A minibinder against a Variovorax GAF domain-containing protein

Our target is a GAF domain-containing protein from Variovorax. The site is a helical surface with a hydrophobic middle and charged edges, and the binder is a 66-residue miniprotein with two helices. The structures and binding effects that follow are all computed predictions, with no measurements behind them.

The target sequence is: MHNKSEDIGGFGSSPSDGGEPVFDALDCDGPLVVQALSSMLELIREQLGMDVFFISEFVQGRRVFRHVATAPARGIIHVGGSHAMEDSICQQVLDGRVPRLAHDLRVLRTRQLLPEVTKPIGTHISVPVVMPDGSIYGTLCGFAVERTVDLSERDVRRLEVAAQATARVLAQAAGHAAVG

The starting binder is: MTEEHREQFTLLTPLQEKADKVFKGNRDGAIASGASDAAIRDAKRKLRNFRADRDQWLQRFIKKHS

Structure prediction before any mutation:
Amino acid sequence: MHNKSEDIGGFGSSPSDGGEPVFDALDCDGPLVVQALSSMLELIREQLGMDVFFISEFVQGRRVFRHVATAPARGIIHVGGSHAMEDSICQQVLDGRVPRLAHDLRVLRTRQLLPEVTKPIGTHISVPVVMPDGSIYGTLCGFAVERTVDLSERDVRRLEVAAQATARVLAQAAGHAAVG
Amino acid sequence: MTEEHREQFTLLTPLQEKADKVFKGNRDGAIASGASDAAIRDAKRKLRNFRADRDQWLQRFIKKHS
């Protein structure tokens, strides 16, 4: 039980539920967009046979978990949690030190240093979420806990398409016209 | 369309359908809550832009693989 020092309640997400205008939810990552993305993540997780899928955002040198789909009793990450980028496996994937599809991180960690939080993770897959303007929003990732799943490059390509769709939904929710 | 592209498409369709419901819900919610005319117009614009973007992107995807 570590990580609760975050006291995410100071995040302003919903300290008071009464009386707040619904417009604030529509301007950025409104609760309704969260539902669509969470639903997609659940579908992907089930179809690929994985335990967790999530979308994270890179904010000021940290990786923040924005949307998470978890099999029952497999929740080792939570919405609002974060890590410094240097402590995240995301950075190692972006740097090419870890492949986008790793069959088993438990094997990989016998040969290189991986973040402590990844210790129980077997199969891991991660692709960037690239916004229509070319900037990197964050990552779309999934993993299996203490087991492996037989995935391939076609699964990486499936996630890349899902990440493109995610980026377009996020851009439209923010109210900016997508570049055509 | 190849089998791989069909697999990709089956992931996209549910997301796009759920997202459509979300943007519709935002419009309907702004109207139901008595939001300002500007807020309602904005929610309508976002829904229309989402649908146009979705349709264009999906058409490119289909053409690319047909």

At the start, the binder's first helix lays L11, L12 and L15 across target M40, L43, I44 and V161, while its E4 and E7 pair with target R157 and R154. On its second helix, D53 and W57 meet target R168. We compare each variant with the baseline, meaning the best design so far. Mutations are always in the binder.

We begin with F23Y, and the predicted effect is negative. The original phenylalanine rests against target Q172 and A173. An added hydroxyl may be awkward in that setting, but the variant cannot be placed reliably on the target, so the cause stays open. We keep the starting design.

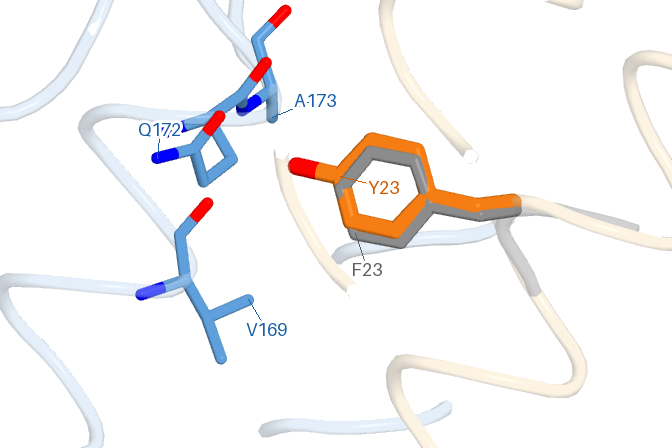
F23Y is overlaid on the earlier pose near target V169, Q172 and A173, with the old side chain gray, the new one orange and target residues blue. These views use one predicted model apiece and draw its polar contacts as dashes; the discussion ignores those that don't recur across predictions.

L11F+R60E is expected to enhance affinity greatly. Binder L11 touches target L43, I44 and R158; the larger ring keeps the latter two and reaches Q47, L48 and A162. The binder shifts, bringing its L15 against target L43 and I44. Binder R60 only grazes target G180, and E60 has no steady partner. Better hydrophobic filling at position 11 is the likelier explanation, though neither mutation is tested alone. This becomes the baseline.

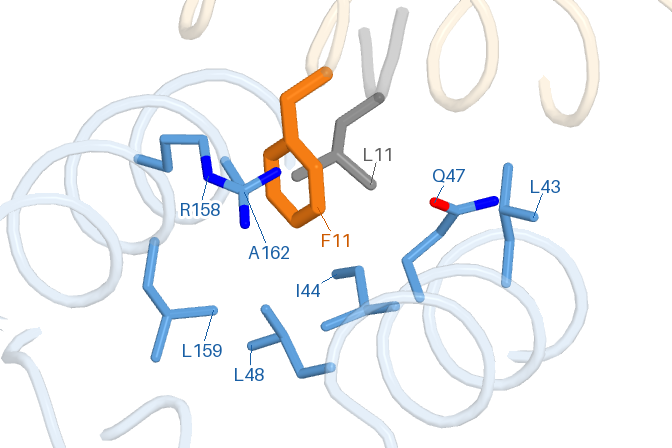
L11F is shown among target L43, I44, Q47, L48, R158 and A162.

With K18S, predicted affinity is essentially unchanged. The lysine lies along target S39 and L43, which serine hardly reaches, so that packing seems to contribute little. We retain lysine.

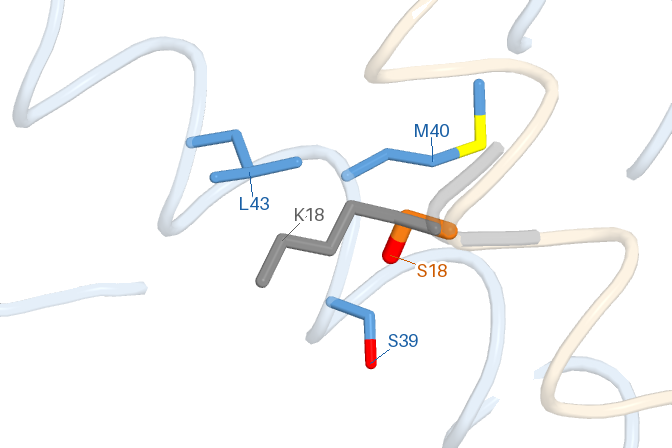
K18S is shown beside target S39, M40 and L43.

For E7I+F11M+N49Q, the predicted effect is strongly negative. The variant removes the acid that pairs with target R154 and the ring that meets target I44, while binder N49 only brushes target Q172. The first two losses are plausible causes, but no dependable pose emerges to check them.

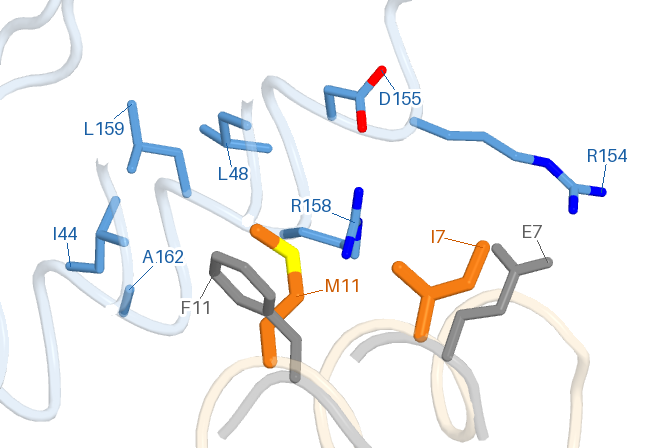
F11M and E7I are overlaid on the earlier pose near target I44, R154 and R158.

L12M+D53P has a neutral predicted effect. Methionine keeps the contact with target V161 and adds A165, while proline touches target R168 without the aspartate's salt bridge. Gains and losses may cancel, and the baseline stands.

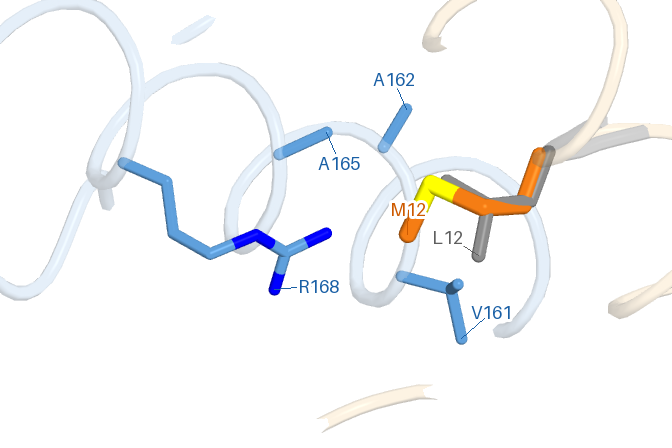
L12M is shown with target V161, A162 and A165.

Q8I is expected to reduce affinity. Glutamine and isoleucine both lie against target R158 and V161, so the contacts do not explain the difference.

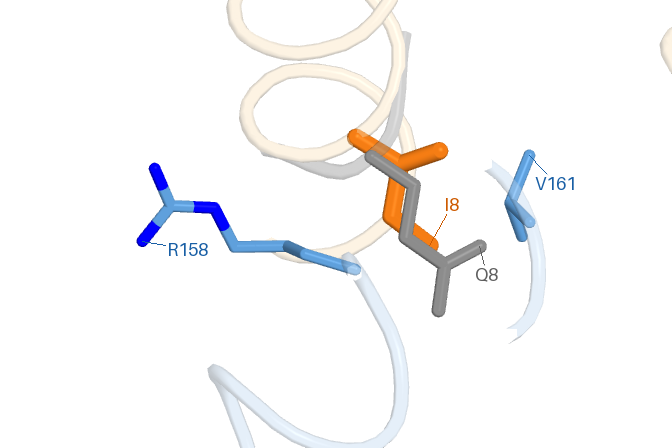
Q8I is shown by target R158 and V161, with the old binder overlaid on the new pose.

Next, E7V+F11A+L12M has a strongly negative predicted effect. No reliable placement is found, but valine cannot form a salt bridge with target R154, and alanine is far too small to replace the ring. Since L12M also appears in a neutral variant, suspicion falls on the other two.

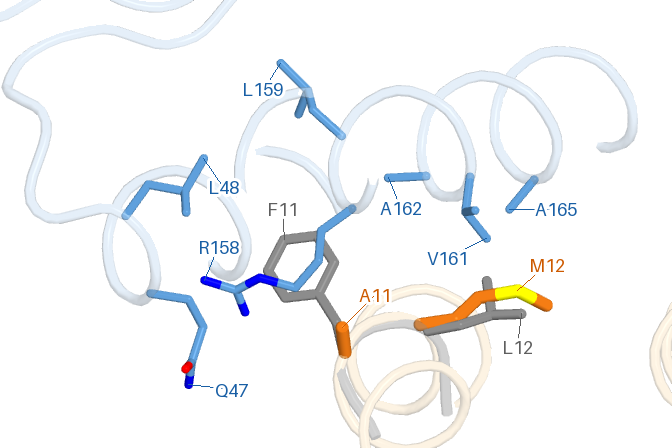
F11A and L12M are overlaid on the earlier pose near target Q47, R158 and V161.

L15A+N26H is expected to reduce affinity sharply. Binder L15 spans target M40, L43, I44 and A162, whereas alanine reaches only M40. Binder position 26 touches target L32 either way, which points to an underfilled hydrophobic center as the problem.

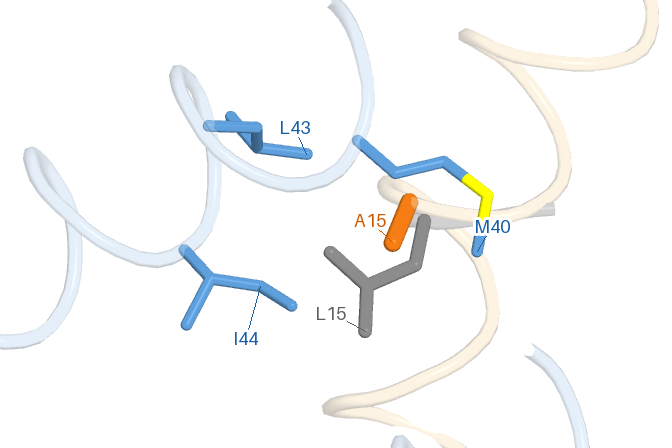
L15A is shown by target M40, L43 and I44, with the old binder overlaid on the new pose.

For D53H, the predicted effect is negative. Histidine stays against target R168 and hydrogen-bonds to the backbone of target H176 and A178, but the salt bridge is gone. The new bonds apparently fail to compensate, although the neutral variant containing D53P suggests the bridge is not indispensable.

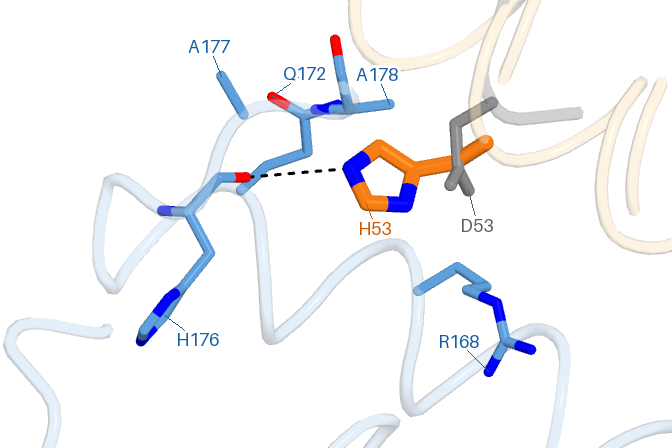
D53H is shown with target R168, H176 and A178.

P14R is expected to enhance affinity. Proline scarcely reaches target L43, while arginine's long side chain settles against it. Replacing proline also restores a backbone hydrogen-bond donor, which may steady the first helix. We carry R14 forward in the new baseline.

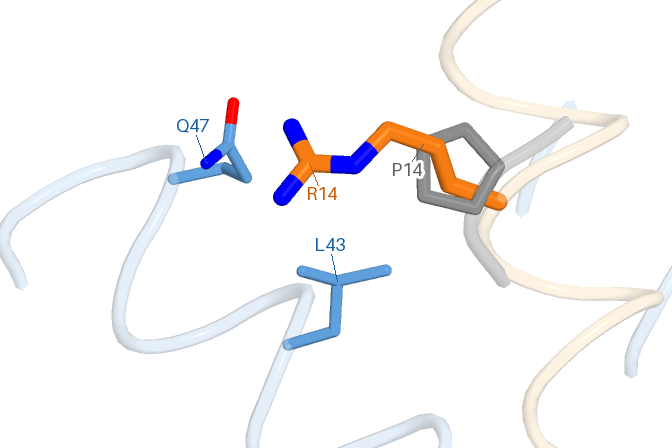
P14R is shown beside target L43 and Q47.

With L15P, the predicted effect is strongly negative. Proline still meets target M40, L43 and I44, but loses A162. It probably both fills the space less well and strains the helix at the center of the interface.

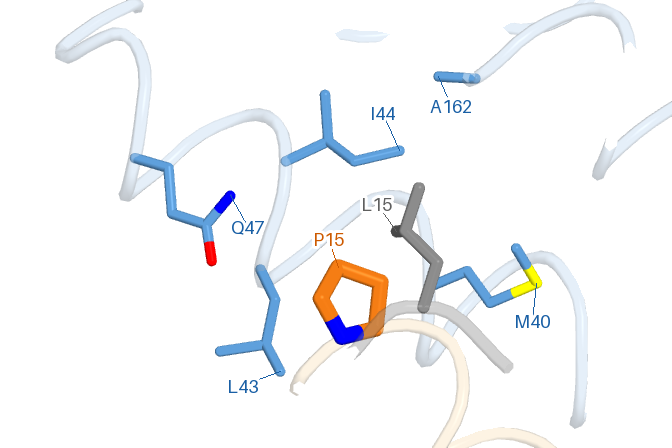
L15P is shown among target M40, L43, I44 and A162.

E4S+F11I+L12A is expected to reduce affinity greatly. Serine gives up the salt bridge to target R157, isoleucine loses target Q47 while gaining M40 and A162, and alanine offers target V161 less surface. The binder shifts, and its L15 leaves target L43, I44 and A162. That disturbance may matter, but we cannot assign it to one mutation.

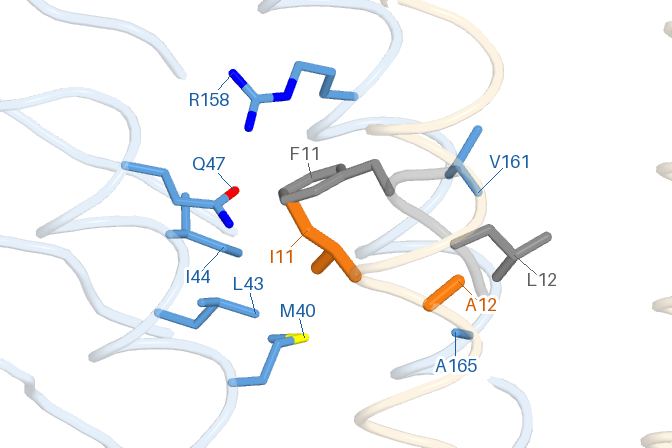
F11I and L12A are shown with target M40, I44, Q47, R158 and V161.

K18R leaves predicted affinity about where it is. Arginine keeps lysine's contacts with target S39, M40 and L43 and adds hydrogen bonding to S39. Such bonds compete with water, which may explain the lack of benefit. Lysine stays.

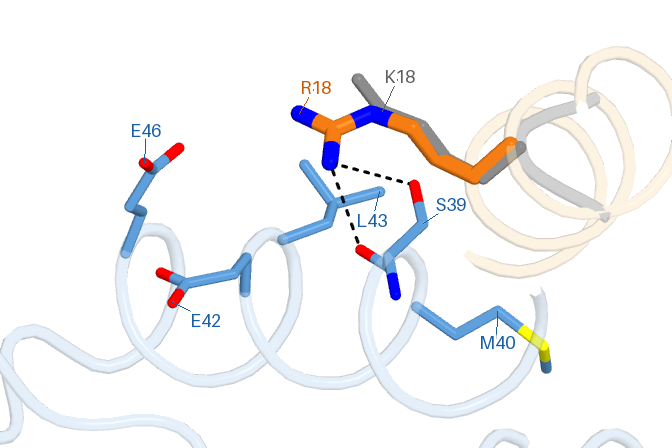
K18R is shown near target S39, M40 and L43.

For L15F+F23I, we see a large negative predicted effect. The ring at position 15 keeps leucine's partners and adds target A165, while binder F11 loses target Q47. Position 23, by now against target L32, keeps that contact. Crowding at the center is possible, though F23I may share the blame.

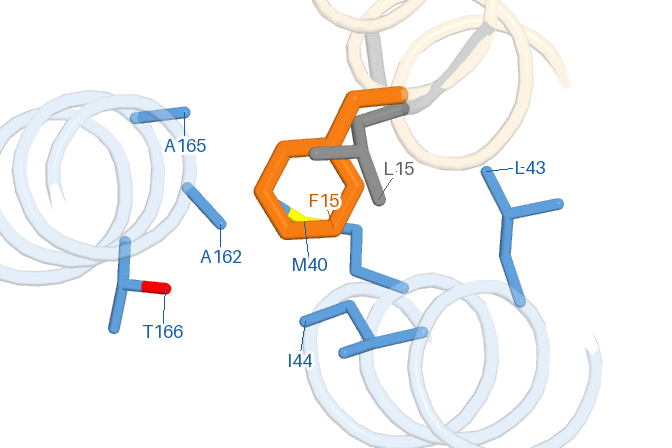
L15F is shown among target M40, L43, I44, A162 and A165.

F11T+K18L+D53V is expected to reduce affinity steeply. It removes the ring beside target I44, the lysine along S39 and the acid facing R168. Without a trustworthy pose we cannot separate these, but the result fits the other variants that lose the ring.

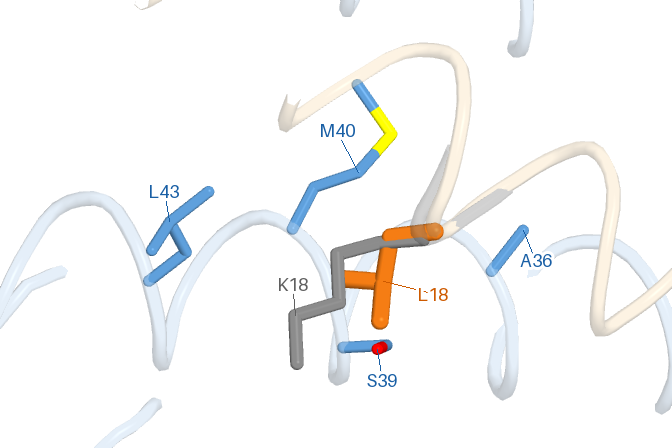
K18L is overlaid on the earlier pose near target A36, S39, M40 and L43.

For A19I+F23Y+W57F, the predicted effect is positive. Binder A19 touches only target M40, while isoleucine also reaches A36 and V169. Tyrosine keeps target L32 and adds A36, and binder F57 preserves tryptophan's contacts with target Q164, A165 and R168. Elsewhere, binder E60 gains a salt bridge to target R168, and binder N49 a backbone hydrogen bond to target Q172.

Broader hydrophobic coverage may explain the gain, but no mutation can claim it alone. Notice that F23Y, unfavorable by itself in the starting design, has different neighbors here and may be helpful or merely tolerated. All three mutations enter the baseline.

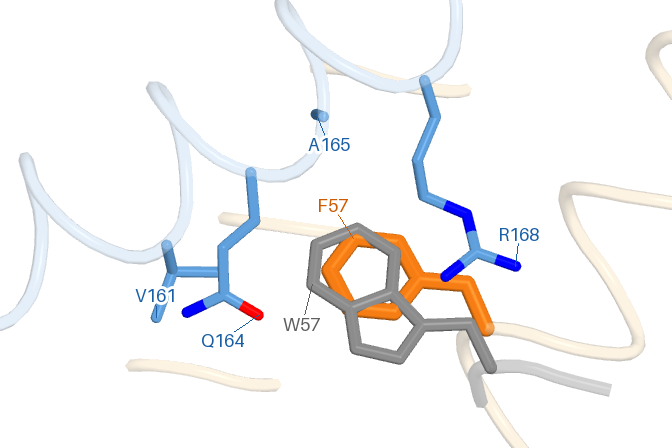
W57F is shown with target V161, Q164, A165 and R168.

F11W makes no appreciable difference to predicted affinity. Tryptophan keeps target I44, Q47 and R158, adds L43 and V161, and hydrogen-bonds to the R158 backbone. Meanwhile, binder L15 loses target L43 and binder K18 loses target S39, perhaps offsetting the gains. We keep phenylalanine.

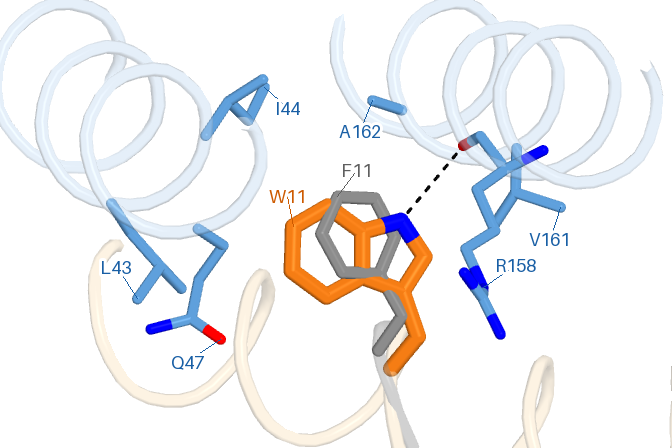
F11W is shown among target L43, I44, Q47, R158 and V161.

E4Q+F11Q+K46F has a strongly negative predicted effect. Binder Q4 trades the salt bridge with target R157 for a hydrogen bond. Binder Q11 hydrogen-bonds to target Q47 and R158 but leaves I44, and binder F46 meets target A25, L26 and L32 without lysine's bridge to D29. The pose shifts, and the new contacts seem a poor exchange for the ring and the charge pairs.

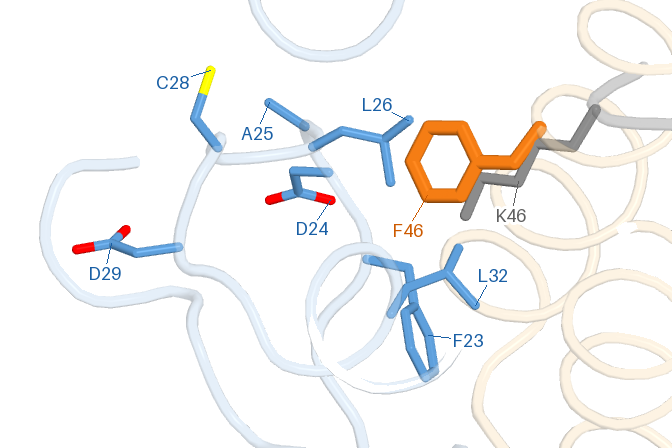
K46F is shown near target A25, L26, D29 and L32.

The best design overall is therefore L11F+P14R+A19I+F23Y+W57F+R60E, with a confidently modelled interface and much better predicted binding than the start.

Its sequence is: MTEEHREQFTFLTRLQEKIDKVYKGNRDGAIASGASDAAIRDAKRKLRNFRADRDQFLQEFIKKHS

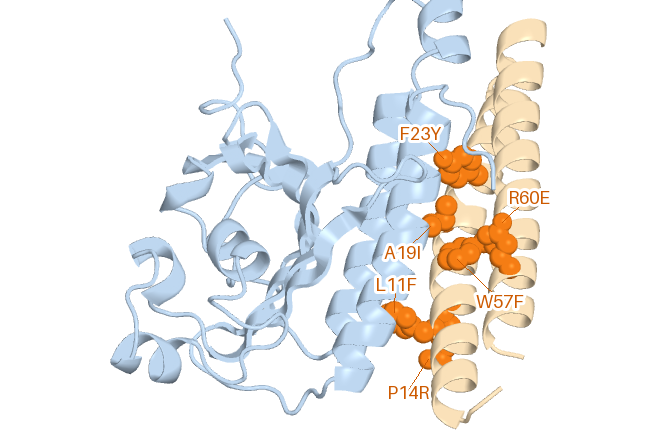
The final complex shows the target in pale blue and the binder in pale orange, with side chains that differ from the start as orange spheres.

So what does this target want? At the center, the predictions favor an aromatic ring at binder position 11, against target I44, Q47 and R158, with phenylalanine and tryptophan about equal. They favor leucine at position 15, against target M40, L43, I44 and A162. They prefer arginine to proline at 14, where it hydrogen-bonds to target Q47 in the final model, and they support binder I19, Y23 and F57 as a group.

Around the rim, the favored design matches charges: binder E4 and E7 face target R157 and R154, binder D53 and E60 face target R168, and binder K46 faces target D29, though most of these pairs are never tested singly. Binder position 18 is tolerant, while position 8 prefers glutamine to isoleucine. Above all, the predictions argue against proline at 15 and, on the evidence of combined mutations, against resizing that leucine or giving up the ring at 11.